# Recognizing a loop and its flanks: a nanobody against NIF3

An exposed protein loop poses a mixed chemical problem: its backbone needs hydrogen-bond partners to replace the water that binding removes, while its nonpolar side chains need cover. The site considered here, on NGG1p interacting factor NIF3 from the Microgenomates group, combined such a loop with neighboring helices and strands, setting charged and hydrophobic groups close together.

Target sequence: MKYKLCIFAPDNPKMIERLIDVASQAGAGVMGKYSHCAFITKGVGTWKSEKGAHPFIGKVGETSTETEVKIEMICFTDSITDVVRAIREVHPYEEPAIDFWKLEE

Starting nanobody (VHH): EVQLVESGGGQVETGGSLRLSCQASGSSFSEYAVAWFRQRPGKEREFVATITGDGSFMTYGSSVKGRFTISRDNAKSTVYLQMNSLKPEDTAVYYCYAYGFYDYSWGQGTQVTVSS

This is the structural model for those sequences.
């Protein structure tokens, strides 16, 4: 009935706050007396852009690394489409990683 | 812990309005967010709206946004769903669901039928 939602984003405090806000306005992170509930993990993202990619950061053929955050929130399963759409409208990446999976009861 | 009873369902014509109530008994109603869900015939249960325990934050499913309003009166331990501009596709059993970090409770449901 609920998804765990996972948003990868740059480690930028204003962007993190904005992403949590749009997600919560669309239904994520509401529990008890609280809205905007999220858990934030700092980490390092790595990737290599292959021929034909349009890298935002780095060069084709080189490994790139960036400090990123993983933002975890919970939402009802039927809110996920609205939540993902809200996130994509403000997310700075062209193709942001937004993952979700069902939670067991 | 908390027990929920829905009421206010019934039959109404297309374009009409109904107000559902979800009355709680037990302890500490204001500690729970409350959501409404509905199950249309032959469909899976779907989210309608939710409201935080203090009533300050509300969100709606896209199919009802602009037509339905969730509210609560903690002094009466009651959450309401005002349903306006009703359509035949709003015909469903409506359930309230109280939830916090540690526990949750479902109501038994109330039938809403919207006729053409």
């Amino acid at each position: 009935m609920k998804y765990k939602l996972c948003i990868f984003a740059p480690d930028n405090p204003k962007m993190i706050e904005r992403l949590i806000d749009v997600a919560s306005q669309a239904g994520a992170g509401v529990m008890g007396k609280y809205s905007h509930c999220a858990f934030i993990t700092k980490g390092v993202g790595t990737w290599k852009s292959e021929k034909g990619a349009h890298p935002f950061i780095g060069k084709v053929g080189e490994t790139s690394t960036e400090t990123e955050v993983k933002i975890e929130m919970i939402c009802f399963t039927d809110s996920i489409t609205d939540v993902v759409r809200a996130i994509r409208e403000v997310h700075p990446y062209e193709e942001p990683a937004i993952d979700f999976w069902k939670l067991e009861e | 812990e908390v027990q929920l009873v829905e009421s206010g369902g019934g039959q109404v014509e297309t374009g009409g309005s109904l107000r559902l109530s979800c009355q709680a008994s037990g302890s500490s109603f204001s500690e729970y967010a409350v959501a409404w869900f509905r199950q249309r015939p032959g469909k899976e249960r779907e989210f309608v709206a939710t409201i935080t325990g203090d009533g300050s934050f509300m969100t709606y499913g896209s199919s009802v946004k602009g037509r339905f309003t969730i509210s609560r009166d903690n002094a009466k331990s009651t959450v309401y769903l005002q349903m306006n501009s009703l359509k035949p596709e709003d015909t469903a059993v409506y359930y309230c669901y109280a939830y916090g970090f540690y526990d949750y409770s479902w109501g038994q449901g109330t039938q809403v039928t919207v006729s053409s």

All structures and effects on binding were computed, with the predicted interfaces judged by a model and nothing measured. Residues are numbered sequentially along each chain, without an antibody numbering scheme.

In the starting model, the binder's CDR1, CDR2 and CDR3 loops gathered around the target loop from Val30 to His36, while framework residues lay against target Phe76 and Asp78. Each mutant was made from, and compared with, the best design to that point, called the baseline.

## Ser30Val/Gly53Arg

Ser30Val/Gly53Arg ranked far below the starting design. Binder Ser30 in CDR1 had only grazed target Lys33, whereas Gly53 in CDR2 had formed a backbone-to-backbone hydrogen bond with target Gly32. The mutant could not be placed reliably. Arginine may have crowded that close approach, but the two replacements could not be judged separately.

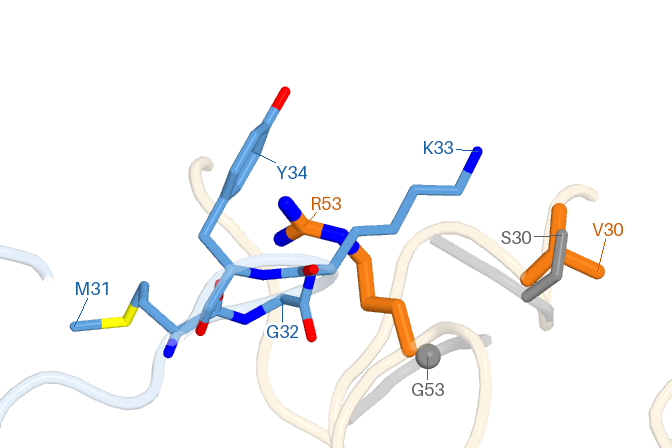
Ser30Val/Gly53Arg is laid onto the earlier pose near target Met31 to Tyr34, with old side chains gray, new ones orange and target residues blue. Each close-up shows one of several predicted models, with close polar atoms joined by dashes; a bond that most other predictions lack is treated as absent in the text.

## Tyr99Trp

Tyr99Trp in CDR3 left the predicted stability about unchanged, and tyrosine stayed. It had covered target Val30, Met31 and Phe76 and bonded to the Gly32 backbone. Tryptophan kept the nonpolar contacts, reached Lys2 and bonded to the Val30 backbone instead. Elsewhere, binder Arg45 gained a salt bridge to target Asp78, while binder Glu31 packed less against target Lys33. Either ring seemed adequate for this hydrophobic patch.

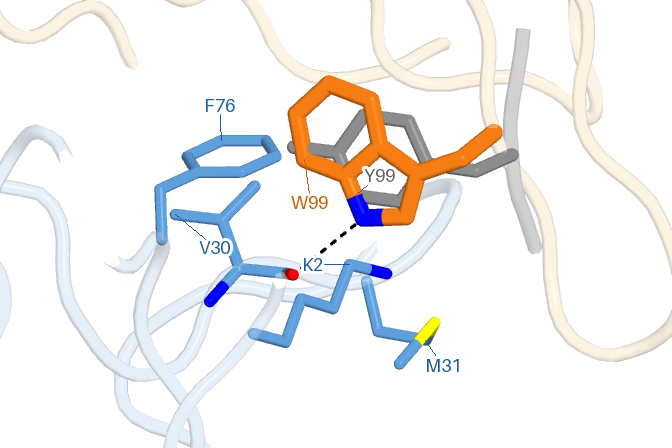
Tyr99Trp is shown with target Lys2, Val30, Met31 and Phe76.

## Gly53Asp

On its own, Gly53Asp was predicted to destabilize the complex severely. The backbone bond to target Gly32 gave way to a model with no dependable binding orientation, even though target Lys33 offered an opposite charge nearby. Glycine probably allowed a closeness, or a backbone conformation, that aspartate could not.

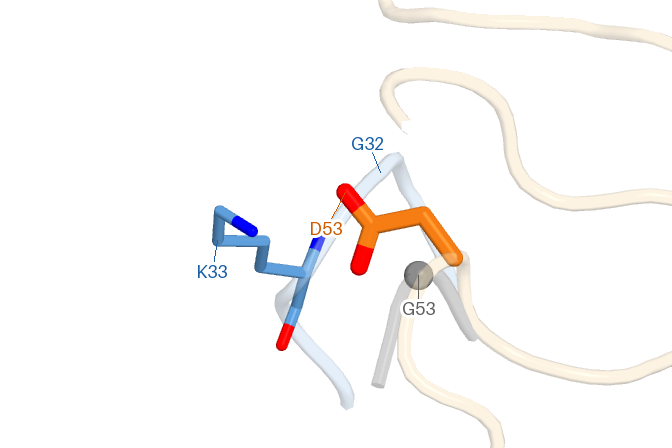
Gly53Asp is shown beside target Gly32 and Lys33.

## Tyr97Ala

The Tyr97Ala mutant ranked lower. The CDR3 tyrosine had rested against target Phe76, and alanine made no persistent contact. Binder Phe37 and Phe47 also lost Phe76, and Glu31 loosened its packing on target Lys33, although binder Ala33 gained target Met31. The tyrosine apparently supported a whole aromatic cluster around Phe76.

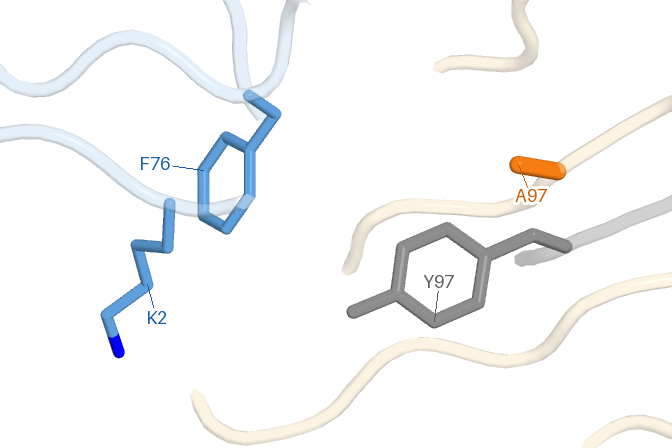
Tyr97Ala is shown with target Lys2 and Phe76.

## Tyr97Asn/Tyr99Gly

A large predicted destabilization followed Tyr97Asn/Tyr99Gly. Both CDR3 rings had touched target Phe76, and Tyr99 had also covered Val30 and Met31. Without them, no trustworthy arrangement emerged. A small amide and a glycine presumably left too little nonpolar surface, though their separate shares were unknown.

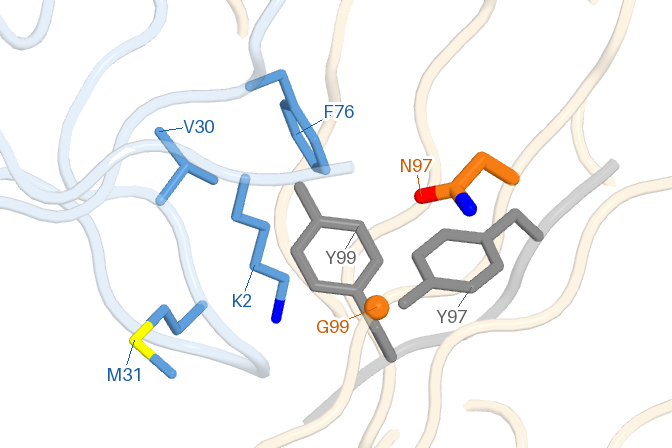
Tyr97Asn/Tyr99Gly is shown with target Lys2, Val30, Met31 and Phe76.

## Phe57Ser

Phe57Ser ranked much lower than the baseline. The CDR2 phenylalanine had bridged target Ser24 and Gln25 in a helix and Val30, Ser35 and His36 in the loop. With serine, the binder's position became uncertain. Although most of these neighbors were polar, they seemed to need a broad surface that a small hydroxyl side chain could not supply.

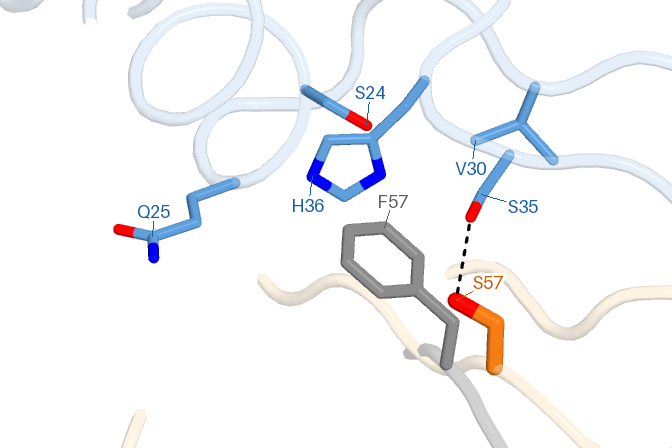
Phe57Ser is shown among target Ser24, Gln25, Val30, Ser35 and His36.

## Gly53His/Tyr97Asp

Gly53His/Tyr97Asp was predicted to destabilize the complex sharply. Binder Gly53 had bonded to target Gly32 and Tyr97 had lain against target Phe76, but the mutant yielded no credible docking. Added bulk at the loop or a charge in the aromatic cluster could each have been responsible.

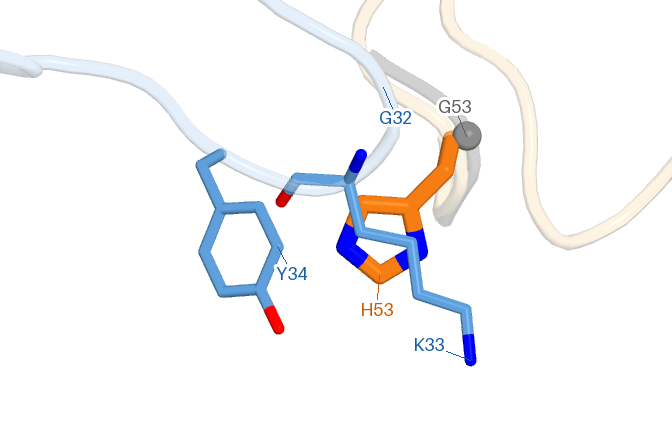
Gly53His is laid onto the earlier pose beside target Gly32, Lys33 and Tyr34.

## Thr59Val

Thr59Val in CDR2 was predicted to stabilize the complex and became the baseline. Threonine had hydrogen-bonded to the backbone of target Gln25 and touched Gly27. Valine, similar in shape but without a hydroxyl, lay against Gln25, Ala26 and Gly27 at the helix end, while binder Glu31 lost packing with target Lys33. The threonine's hydrogen bond appeared dispensable, perhaps because it only replaced one with water.

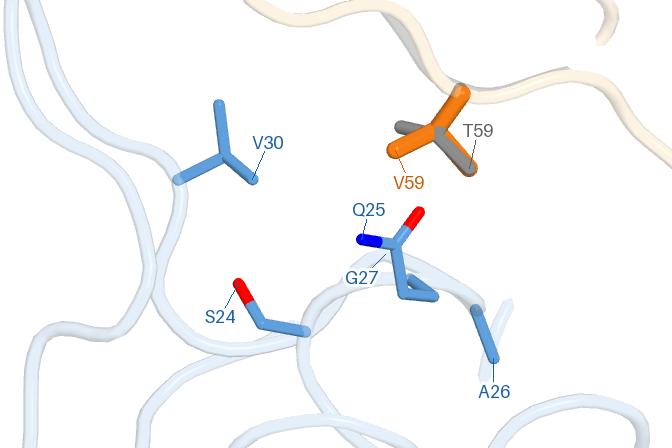
Thr59Val is shown with target Ser24 to Gly27 and Val30.

## Val59Ser

Val59Ser ranked higher still and was carried forward. Of valine's target contacts, serine retained only Gln25. However, binder Phe47 gained target Gly27, binder Thr50 registered contact with target Val30, and binder Tyr99 bonded to that valine's backbone. The smaller residue may have let its neighbors settle closer. Polarity alone could not explain the series, since both valine and serine outranked threonine.

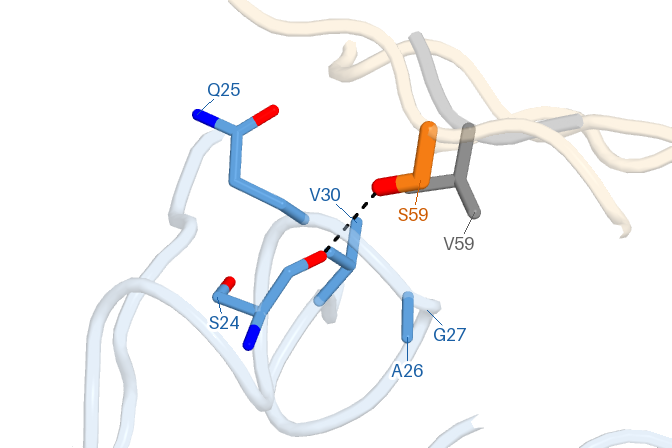
Val59Ser is shown with target Ser24 to Gly27 and Val30.

## Phe101Tyr

Phe101Tyr made no appreciable difference to the ranking and was not adopted. The CDR3 phenylalanine had touched target Met31 and Tyr34, whereas tyrosine kept only Met31. Its hydroxyl found no lasting partner, and the lost contact seemed to cost little.

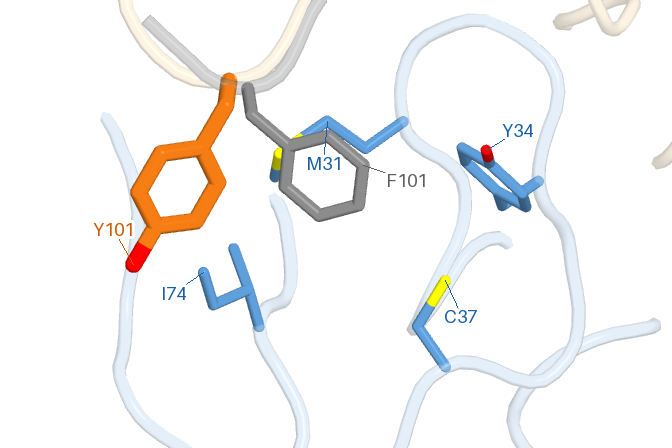
Phe101Tyr is shown with target Met31, Tyr34, Cys37 and Ile74.

## Phe57Tyr

With Phe57Tyr, predicted stability held level, so phenylalanine remained. Tyrosine preserved the contacts with target Ser24, Val30, Ser35 and His36, and exchanged packing against Gln25 for a hydrogen bond to its backbone. Set beside the serine mutant, this suggested that the ring mattered and the extra bond added little.

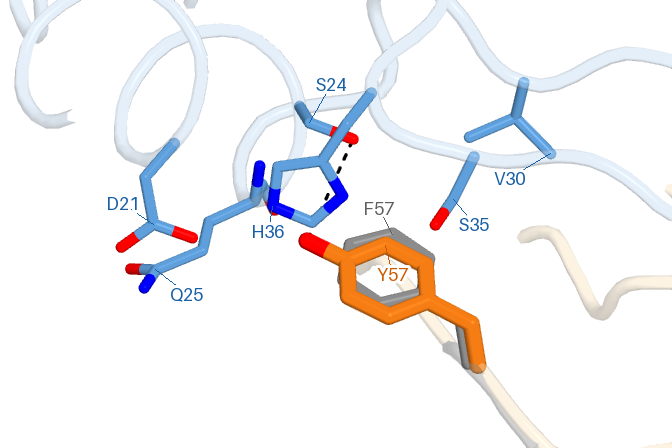
Phe57Tyr is shown among target Asp21, Ser24, Gln25, Val30, Ser35 and His36.

## Ser30Leu/Ser59Arg

Ser30Leu/Ser59Arg fell far down the ranking. Binder Ser30 had lain at the fringe near target Lys33, and Ser59 against target Gln25. The mutant had no well-defined bound position. A long, charged arginine plausibly did not fit at the helix end, but a contribution from leucine could not be excluded.

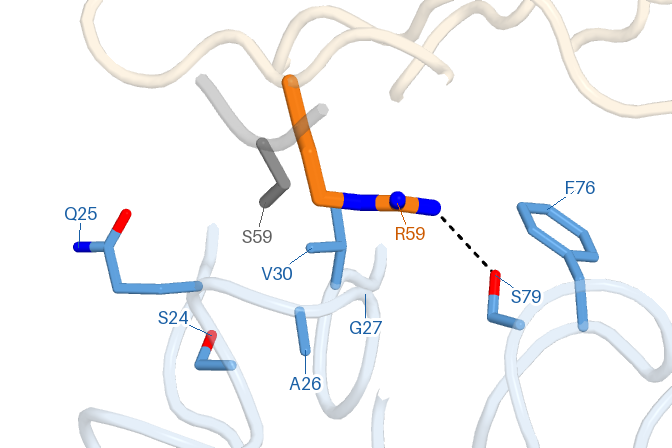
Ser59Arg is shown with target Ser24 to Gly27, Val30, Phe76 and Ser79.

## Ser30Asp/Tyr104Leu

Ser30Asp/Tyr104Leu ranked alongside the baseline, which was retained. Aspartate turned a glancing contact with target Lys33 into a salt bridge, while leucine in CDR3 gave up the tyrosine's faint contact with target Glu105. Exposed ion pairs often yield little because water already solvates both charges, though the two replacements might also have offset each other.

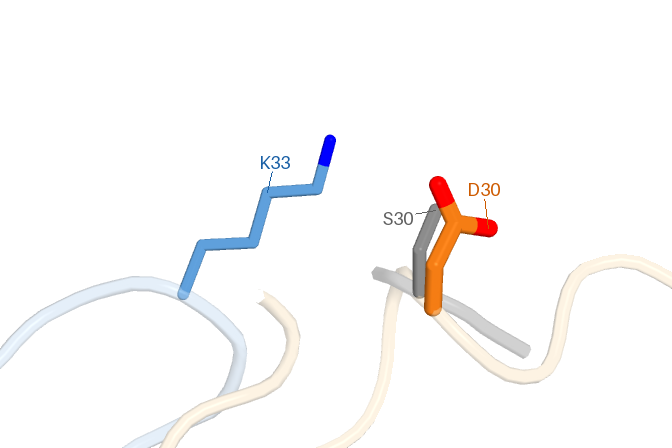
Ser30Asp is shown beside target Lys33.

## Gly53Leu/Phe101Leu

The prediction for Gly53Leu/Phe101Leu was a much less stable complex. Binder Gly53 had bonded to target Gly32, and Phe101 had covered target Met31 and Tyr34; the mutant could not be oriented with confidence. This agreed with the earlier replacements of Gly53, but left the effect of Leu101 unresolved.

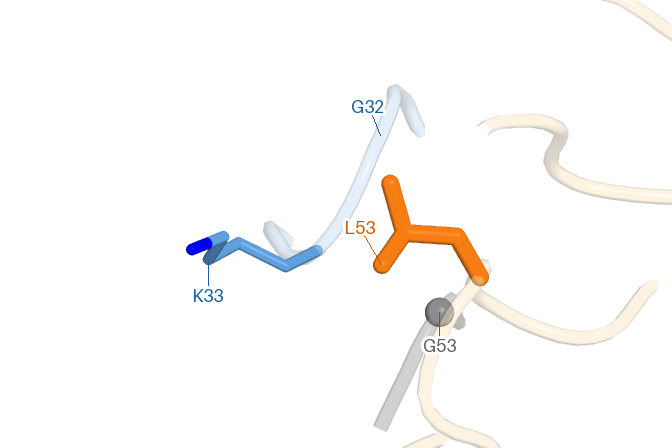
Gly53Leu is shown beside target Gly32 and Lys33.

## Tyr32Phe/Tyr104Leu

Tyr32Phe/Tyr104Leu was predicted to be roughly neutral and was set aside. In CDR1, phenylalanine brushed target Gly32 just as tyrosine had. Leu104 again lacked a stable target contact, and binder Asp103 gained a salt bridge with target Lys2. Neither the Tyr32 hydroxyl nor the Tyr104 ring appeared essential.

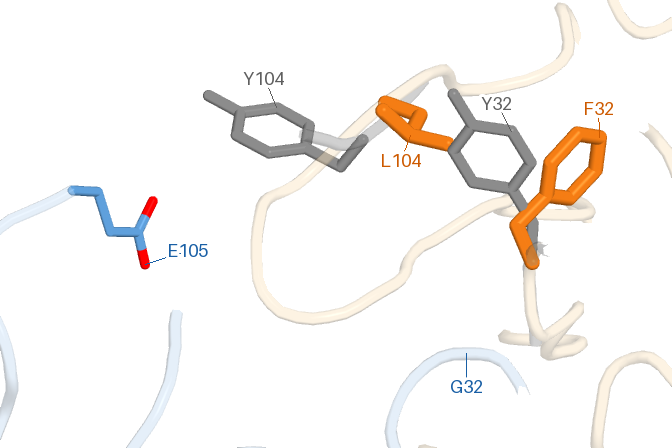
Tyr32Phe/Tyr104Leu is shown with target Gly32 and Glu105.

## Thr52Ile/Gly100Asn

Thr52Ile/Gly100Asn ranked higher, and both replacements entered the baseline. In CDR2, isoleucine lay against target Lys33 as threonine had. In CDR3, asparagine kept glycine's light contacts with target Met31 and Gly32 but not Lys2, and binder Ala35 lost target Phe76. Isoleucine might have covered the lysine's hydrocarbon stem better, but the contacts did not explain the gain, and neither replacement was tested alone.

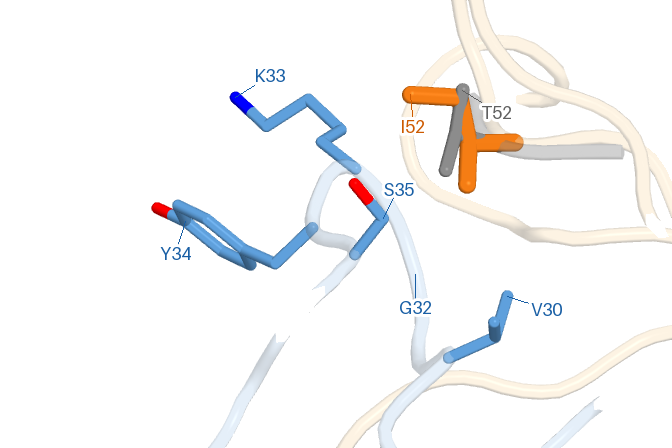
Thr52Ile is shown with target Val30 and Gly32 to Ser35.

## Tyr32Ile/Ile52Asp

Tyr32Ile/Ile52Asp was predicted to destabilize the complex greatly. Binder Tyr32 had skimmed target Gly32 and Ile52 had leaned on target Lys33, but the mutant found no convincing placement. Aspartate may have been poorly suited to the lysine's nonpolar stem, or losing the ring may have reshaped CDR1.

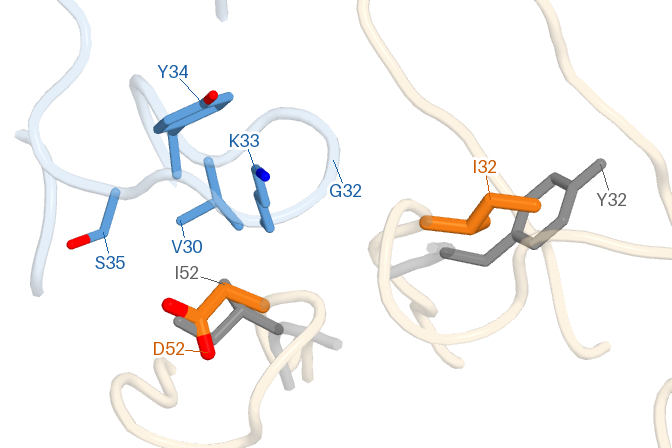
Tyr32Ile/Ile52Asp is shown with target Val30 and Gly32 to Ser35.

## Phe57Ile

Phe57Ile ranked far lower. Phenylalanine had spanned the target helix and loop, while isoleucine merely grazed Ser35. Binder Ile52 gained target Tyr34 and Ser35, but binder Phe37, Thr50 and Ser59 lost contacts with target Asp78, Val30 and the Ser24 backbone, respectively. Binder Glu46 also came near the like-charged Asp78. Hydrophobicity alone seemed insufficient, since only the flat aromatic rings had sustained this interface.

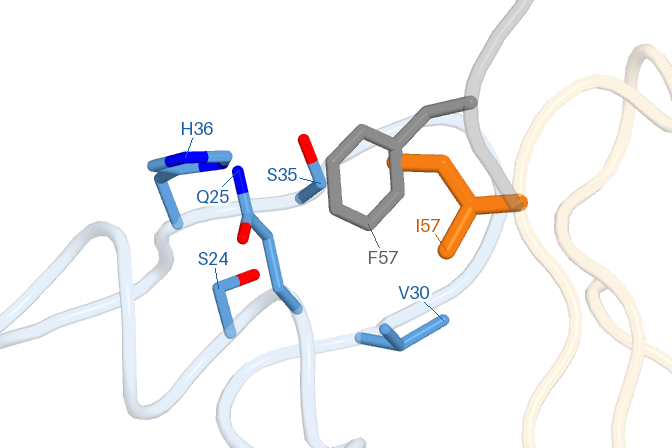
Phe57Ile is shown among target Ser24, Gln25, Val30, Ser35 and His36.

## Phe101Tyr with Ile52 and Asn100 present

On this baseline, Phe101Tyr again produced no clear change in rank and was not kept. Tyrosine held target Met31 and lost Tyr34, as before, so the neighboring binder Asn100 had not noticeably altered the choice between the rings.

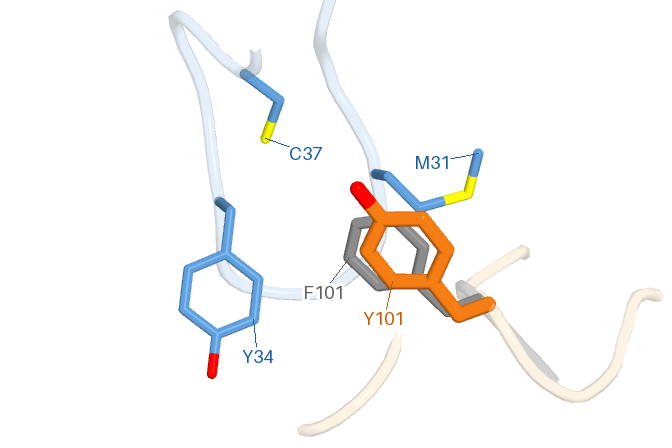
Phe101Tyr is shown with target Met31, Tyr34 and Cys37.

## The resulting design

The best design carried Thr52Ile/Thr59Ser/Gly100Asn and ranked far above the start, although its predicted interface was only moderately confident.

Final sequence: EVQLVESGGGQVETGGSLRLSCQASGSSFSEYAVAWFRQRPGKEREFVATIIGDGSFMSYGSSVKGRFTISRDNAKSTVYLQMNSLKPEDTAVYYCYAYNFYDYSWGQGTQVTVSS

In its model, binder Ser59 hydrogen-bonded to the backbone of target Ser24. From the framework, Arg45 formed a salt bridge with target Asp78, and Ser62 hydrogen-bonded to target Asp82.

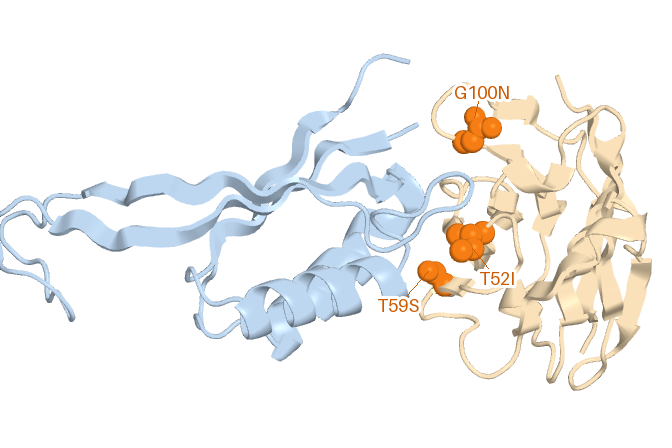
The final complex is shown with the target pale blue, the binder pale orange and the side chains that differ from the start as orange spheres.

## What this target asked of a binder

The predictions favored close backbone pairing with target Gly32, surrounded by aromatic cover. Binder Ala33, Gly53 and Tyr99 supplied the pairing, and every mutant that gave position 53 a side chain ranked far lower, though only aspartate was tested alone. Position 57 called for phenylalanine or tyrosine between the target helix and loop. Tyr97, with Phe37 and Phe47, enclosed target Phe76, while tyrosine or tryptophan at 99 and phenylalanine or tyrosine at 101 covered target Met31.

Predicted gains came from a small residue at 59, preferably serine, and from Ile52 together with Asn100. Added salt bridges and hydroxyls on the rings brought no clear benefit. The models argued against enlarging Gly53 or removing the rings at 57 and 97 and, less certainly because the evidence came from paired replacements, against stripping the ring from 99 or placing charges at 52 and 59.